A helical minibinder against a GSKIP domain protein

The starting design is a helical minibinder of 70 residues, modelled against a GSKIP domain-containing protein from Flavobacteriales.

Target sequence: MKEELNLPCLYRVSVDNETNIFSFTTKNGIEYKVAFIDNLFLFKGTSVEHLISKVYSLNIEKVSNSIEPLDKGTQNTIETIITLFFKDRENSLMYTCETSDSKEKFRVKKFDKWYAESEIKGEVIKLDANFGNSPTFYNAFLFHAENPFRNQLKTGYDELVATLQK

Starting design: MDKIKEYKILLLQGMLSIERFMNSEPGVSGNPEGLKIFRELKEEYKKLLEEKSEVEAKEKMSEIIKKKLN

Modelled complex:
């Protein structure tokens, strides 16, 4: 069921072949799960509904109630998993968090910093938007510049953002 | 009226925060069918969380939502 991956990152990553959920355990014994969950349903009703595919939401679960901050090894490992995800140039990725929460605002800043400093910056397009009113949300939508559906992905995202901000 | 637009905000919120989804009211829905769908999704999510981790439950919920919106 689980397959161990040989990735260039600090923690040993495995993937569940049935769910495609990635997992690793930190040096402190804290388990993390990283999932790329089908999010295509959000584009239903847009002009591109039948033109695009491979839209996923990034979901990271810390399997622990520990308050410990994200260590550098964990960050390195998650970034490596995301880099692997974009090896398929047709993939697109949505990241959303609630910005009404101060912890989530910090995560947005870290996600933005990761993107700005990563090797994928020149290769992966990042769009973003804010929406909602009590609570408020930040959404980022990423896809490779060479994604064959890049124009449709952008068009669909602009329509989705317009809907979310009404 | 586009029923899909009414559901997108609530579904996105539910996928982002299990707590918020379980406590939410679909205030934009005067539609009995829409209310029924949300109640069914809440019950399914509750059952999944008894057996699964958060991301596993969200993955199954994505599959269920996909079927219900088609």
């Amino acid at each position: 069921m689980k397959e161990e991956l040989n990735l260039p990152c600090l923690y040993r990553v495995s993937v569940d072949n049935e769910t495609n959920i990635f997992s690793f355990t930190t040096k402190n014994g804290i388990e993390y799960k990283v999932a790329f969950i089908d999010n295509l349903f959000l584009f239903k009703g847009t002009s591109v509904e039948h033109l695009i595919s491979k839209v996923y939401s990034l979901n990271i679960e810390k399997v622990s109630n520990s308050i410990e901050p994200l260590d550098k090894g964990t960050q390195n490992t998650i970034e490596t998993i995301i880099t692997l995800f974009f090896k398929d140039r047709e993939n697109s990725l949505m990241y959303t968090c609630e910005t009404s929460d101060s912890k989530e605002k910090f995560r947005v800043k870290k996600f933005d910093k990761w993107y700005a400093e990563s090797e994928i910056k020149g290769e992966v397009i990042k769009l973003d938007a804010n929406f909602g009113n009590s609570p408020t949300f930040y959404n980022a939508f990423l896809f490779h510049a060479e994604n064959p559906f890049r124009n449709q992905l952008k068009t669909g995202y602009d329509e989705l953002v317009a809907t979310l901000q009404k | 009226m586009d029923k899909i637009k009414e559901y997108k905000i609530l579904l996105l919120q539910g996928m982002l925060s299990i707590e918020r989804f379980m406590n939410s009211e679909p205030g934009v829905s005067g539609n009995p069918e829409g209310l029924k769908i949300f109640r069914e999704l809440k019950e399914e999510y509750k059952k999944l969380l008894e057996e699964k981790s958060e991301v596993e439950a969200k993955e199954k919920m994505s599959e269920i939502i996909k079927k219900k919106l088609n």

The binder's first helix lies against a hydrophobic stretch of the target that includes Phe41, Leu42, Phe131 and Leu164. The following loop and second helix reach target Thr96, Phe137 and Glu98. The fourth helix crosses the target's strands, from Ile21 and Glu61 toward Phe41 and Lys44. Every structure and outcome here comes from computation, not from measurement. Each step makes two swaps in the binder and is compared with the running best, initially the starting design.

We begin with K5E+L69K. Binder Lys5 rests on target Thr163, while Leu69 lies against target Phe41 and Lys44 and hydrogen-bonds to the latter's backbone. The pair is predicted to diminish binding sharply. No reliable pose emerges, but a lysine could plausibly both cover Phe41 poorly and repel Lys44.

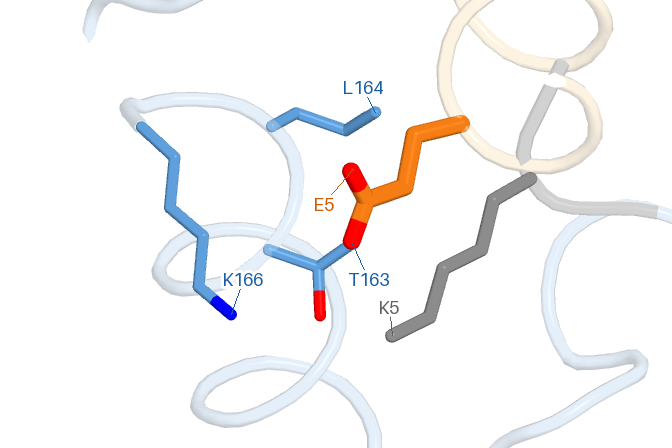
The K5E swap near target Thr163, Leu164 and Lys166, with the old side chain gray, the new one orange and target residues blue. Each close-up shows one of several predicted models, with close polar atoms joined by dashes; only those that persist from model to model count as bonds in the text.

In Q13E+K58P, the outgoing Gln13 touches target Phe137, and Lys58 grazes target Ile37 and Asn59. This variant ranks far lower, and its placement is uncertain. Proline may disrupt the fourth helix, and a carboxylate is a poor neighbor for an aromatic face.

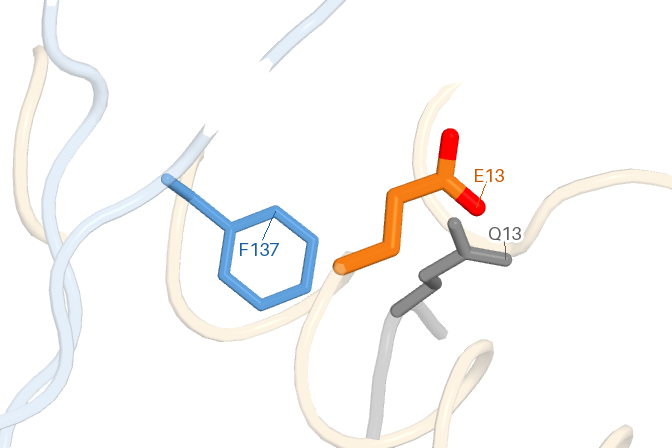
The Q13E swap beside target Phe137.

Next comes M15F+K66P. Binder Met15 only brushes target Ile37, Phe41 and Asn59, and Lys66 forms a salt bridge with target Asp38. The change is predicted to be strongly deleterious. Without a dependable pose, we can only suspect another helix-breaking proline or crowding by the phenyl ring.

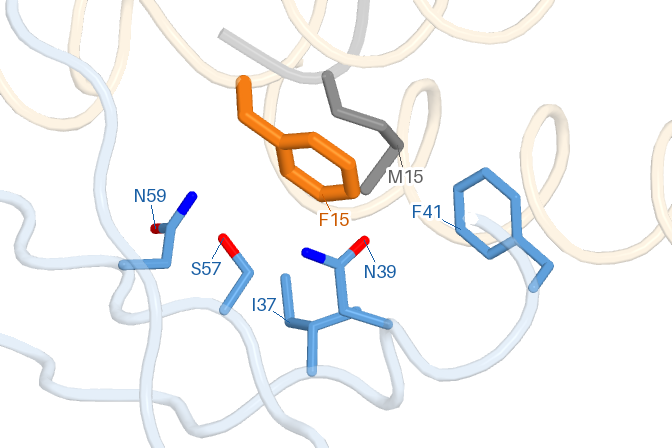
The M15F swap among target Ile37, Phe41, Ser57 and Asn59.

K8R+E54R alters two hydrogen-bonding positions. Binder Lys8 bonds to the backbone of target Leu42 and Lys44 and leans on Leu42 and Leu160. Binder Glu54 bonds through its own backbone to target Glu61, despite their like charges. The variant ranks much lower and finds no convincing pose. Arginine keeps the charge at position 8, but its broad tip may not fit where lysine's does.

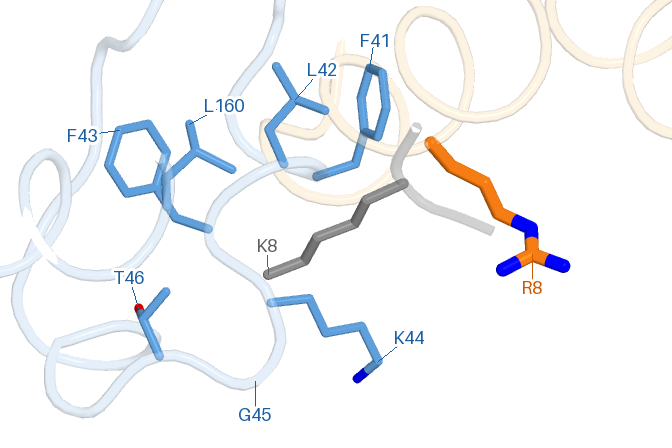
The K8R swap, laid onto the earlier design's pose, near target Leu42, Lys44 and Leu160.

With I4E+K58Q, we replace Ile4, which touches target Lys44, and the loosely engaged Lys58. The result is predicted to be neutral. Glu4 makes a salt bridge with target Lys44 and Gln58 hydrogen-bonds to target Asn59. Other contacts disappear, including the bridge from binder Glu56 to target Lys33, so gains and losses may cancel. The starting design remains the running best.

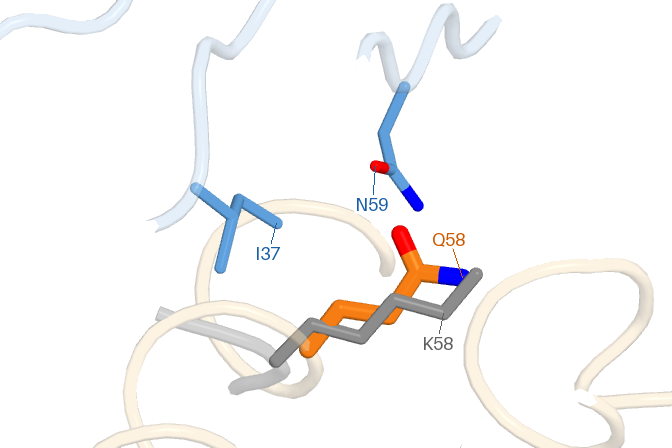
The K58Q swap beside target Ile37 and Asn59.

Q13A+G27L removes the glutamine against target Phe137 and a second-helix glycine with no stable target contact. This step is predicted to boost binding and becomes the running best. Neither new residue touches the target consistently, so contacts do not explain the gain. Both favor helices, which may steady the binder.

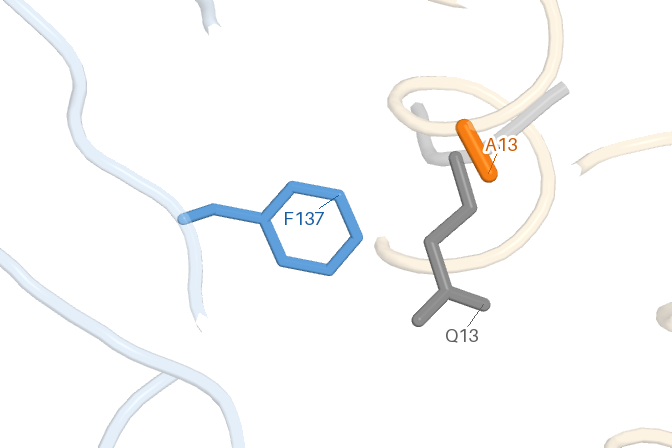
The Q13A swap next to target Phe137.

Now consider E59Q+L69M. Binder Glu59 sits against target Thr19 and Ile37, and Leu69 against target Phe41 and Lys44. The pair is predicted to be beneficial, and both swaps carry forward. Gln59 stays on Ile37 and adds a hydrogen bond to the backbone of Thr19, while Met69 keeps the leucine's contacts. An amide can donate a hydrogen bond where a carboxylate cannot, which may contribute.

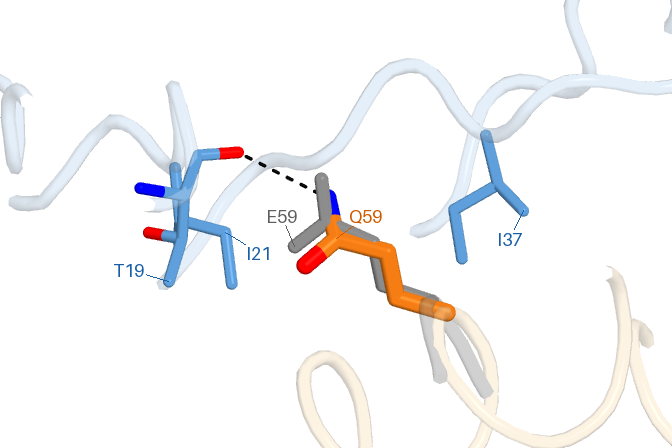
The E59Q swap near target Thr19, Ile21 and Ile37.

L11K+M15A changes the first helix. In the running best, Leu11 contacts target Asn39, Phe41 and Leu42, and Met15 contacts target Ile37 and Ser57. The variant ranks lower. Lys11 only skims Phe41 and Leu42, Ala15 has no lasting contact, and the pose shifts. Adding charge while removing hydrophobic bulk probably suits this surface poorly.

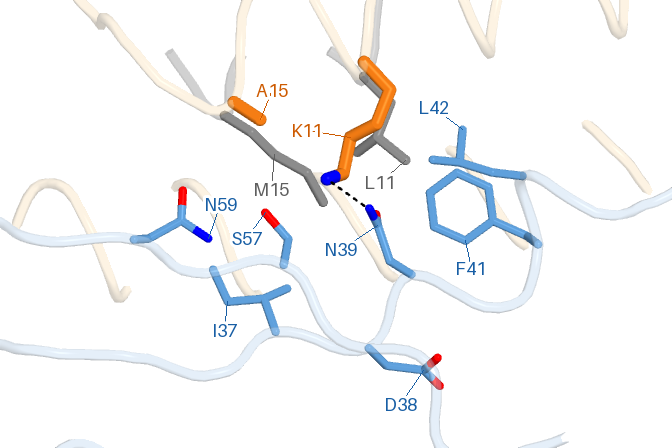
The L11K and M15A swaps among target Ile37, Phe41, Leu42 and Ser57.

In K8E+R20Y, Lys8 starts out bonded to the backbone of target Leu42 and Lys44, while Arg20 pairs with target Glu98 and touches Pro135. Together the swaps are predicted to diminish binding. The binder shifts, leaving Glu8 loosely near target Thr163, Leu164 and Lys166. Tyr20 lies on target Cys97 and Glu98 and hydrogen-bonds to Glu104, apparently too little to replace the two lost polar anchors.

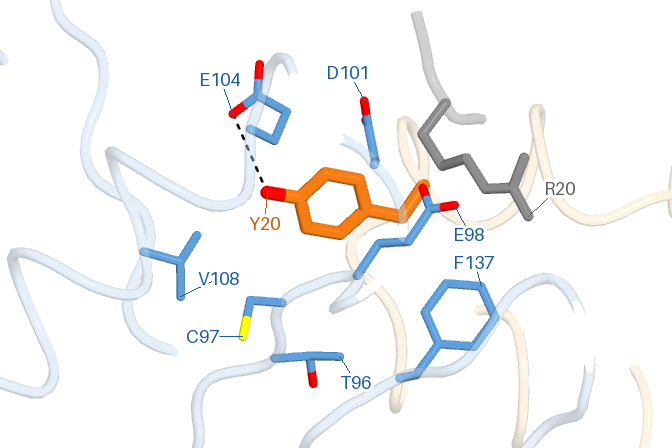
The R20Y swap near target Cys97, Glu98 and Glu104.

L11A+L16P revisits Leu11, still on target Asn39, Phe41 and Leu42, along with the loop residue Leu16, on target Thr96, Cys97, Glu98 and Phe137. This design ranks higher and becomes the running best. Ala11 retains Phe41, and Pro16 retains Thr96, Cys97 and Phe137. Binder Ala13 now reaches target Phe137, although Lys66 loses its bridge to target Asp38. Smaller side chains may allow closer seating, and proline may stiffen the loop.

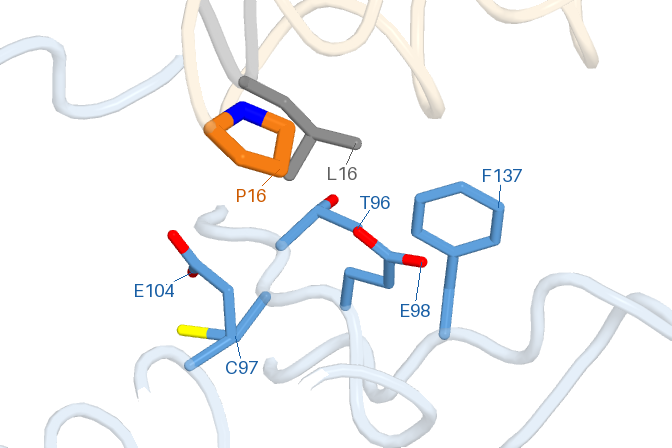
The L16P swap beside target Thr96, Cys97 and Phe137.

N23K+E54L replaces Asn23, which has no regular target partner, and Glu54, beside target Glu61. The pair is predicted to be deleterious. Lys23 finds no partner either, and Leu54 preserves the backbone hydrogen bond and packing. Removing the like charge might have been expected to help, and the contacts leave the decline unexplained.

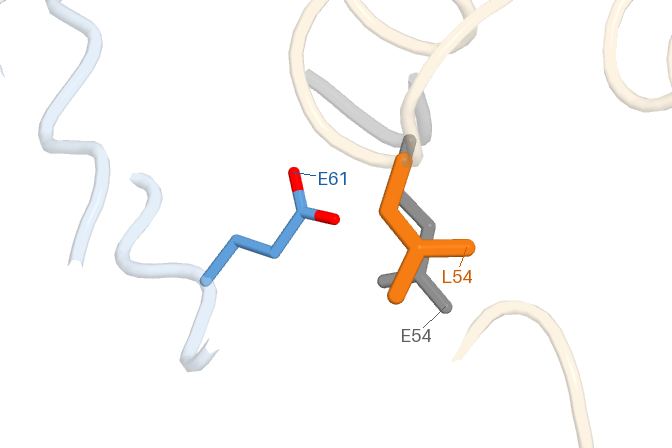
The E54L swap beside target Glu61.

For K8I+S53P, the outgoing residues are Lys8, bonded to the backbone of target Leu42 and Lys44, and Ser53, a loop residue at the fringe of target Lys33 and Glu61. The variant ranks below the running best. Pro53 remains peripheral. Ile8 packs against target Leu42 and Leu160 but cannot make lysine's side-chain hydrogen bonds, a likely cost.

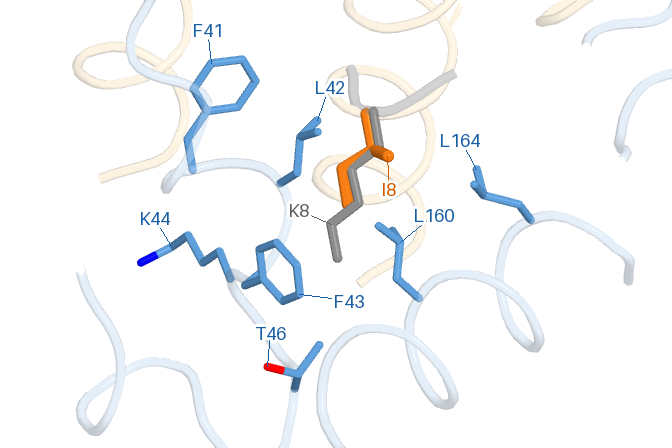
The K8I swap near target Leu42, Lys44 and Leu160.

E54Y+M69Y puts tyrosines in place of Glu54, on target Glu61, and Met69, on target Phe41 and Lys44. This is predicted to diminish binding. Tyr54 keeps the backbone bond to Glu61. Tyr69 touches Lys44 and bonds to its backbone but leaves Phe41, suggesting that a flexible aliphatic chain fits that ring better.

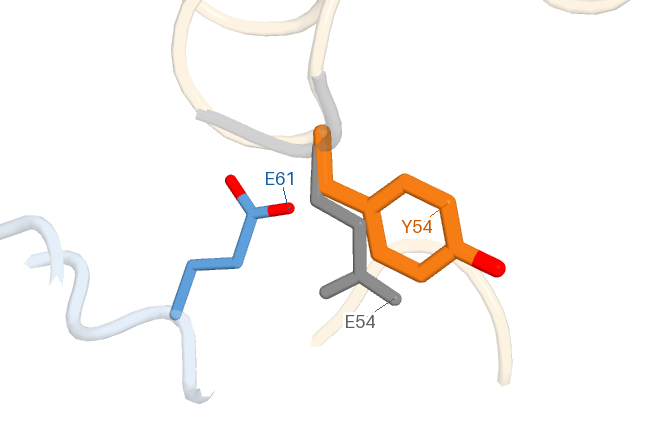
The E54Y swap next to target Glu61.

In V55K+K66I, Val55 begins nestled among target Ile21, Lys33, Ala35 and Asn59, with its backbone bonded to Glu61. Binder Lys66 lies on target Phe41. The pair is predicted to be severely deleterious, and no trustworthy pose results. A long cation probably fits badly in valine's small niche beside Lys33, though Ile66 may share the blame.

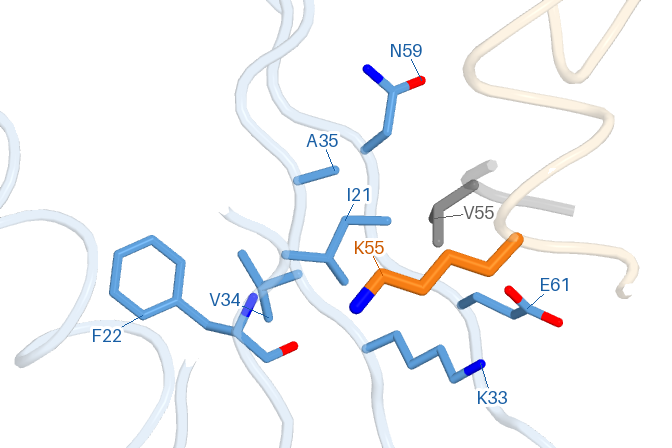
The V55K swap, laid onto the earlier design's pose, among target Ile21, Lys33, Ala35 and Asn59.

L27M+E54Y changes Leu27, which by now rests on target Pro135 and Phe137, and Glu54, on target Glu61. The design ranks lower. Met27 makes only glancing contact with target Ser134 and Pro135, while Tyr54 holds the backbone bond. Lost packing on Phe137 may matter, but so may the loss of Glu54, which several lower-ranking variants share.

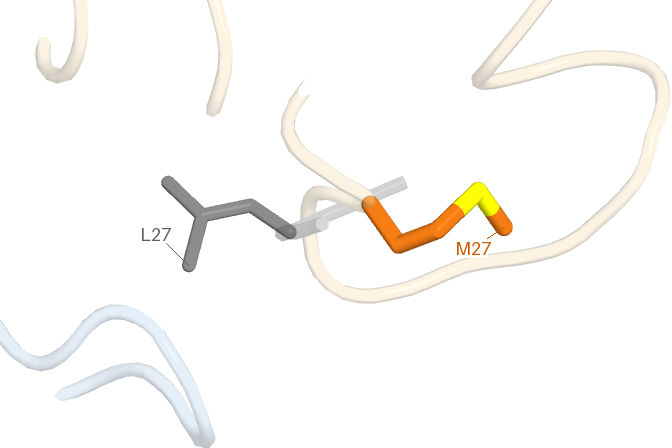
The L27M swap, with the old binder laid onto the new pose and no target residue close enough to be drawn.

K8E+A13F exchanges Lys8, bonded to the backbone of target Leu42 and Lys44, and Ala13, against target Phe137. It is predicted to diminish binding greatly. The pose moves, Glu8 loses steady contact, and Phe13 lands on target Phe131 and Leu164. Binder Ala11 also leaves target Phe41. The large ring may displace a helix that has lost its lysine anchor.

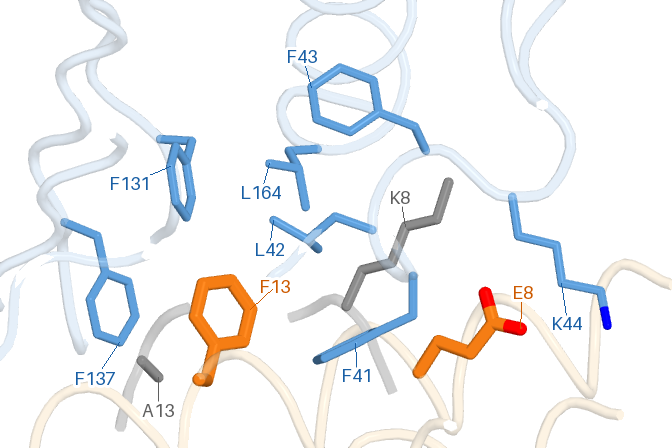
The A13F and K8E swaps near target Leu42, Lys44, Phe131, Phe137 and Leu164.

The overall best design carries L11A+Q13A+L16P+G27L+E59Q+L69M. It ranks far higher than the start, and its interface is predicted with confidence.

Final design: MDKIKEYKILALAGMPSIERFMNSEPLVSGNPEGLKIFRELKEEYKKLLEEKSEVEAKQKMSEIIKKKMN

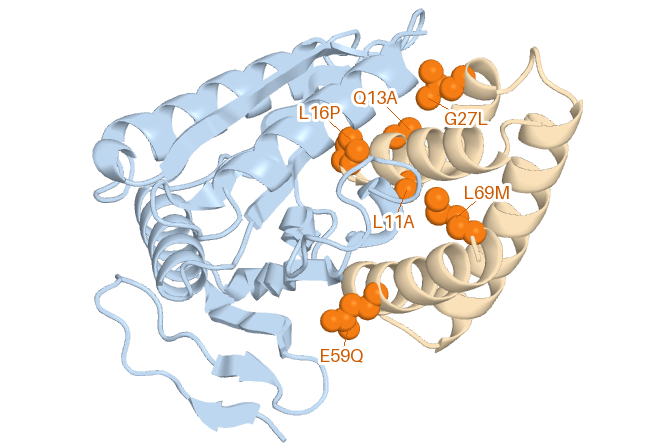
The whole final complex, with the target pale blue, the binder pale orange and side chains that differ from the start as orange spheres.

What does this target want? Because swaps came in pairs, each preference is an inference. The predictions favor a nonpolar binder face, with Leu12 on target Leu42, Phe131 and Leu164, and Met15 on target Ser57, Tyr95 and Thr96. Small alanines suit positions 11 and 13, and Pro16 and Leu27 help cover target Phe137. On the fourth helix, they favor compact Val55 by target Ile21 and Ala35, and Ile65 and Met69 against target Phe41.

The favored polar anchors are Lys8 to the backbone of target Leu42 and Lys44, Arg20 to target Glu98, and Gln59 to the backbone of target Thr19. Glu54 is worth keeping despite its like-charged neighbor. The predictions argue against replacing Lys8, placing proline inside the fourth helix, adding charge at positions 11, 13, 55 or 69, and putting aromatic bulk at 13, 15 or 69.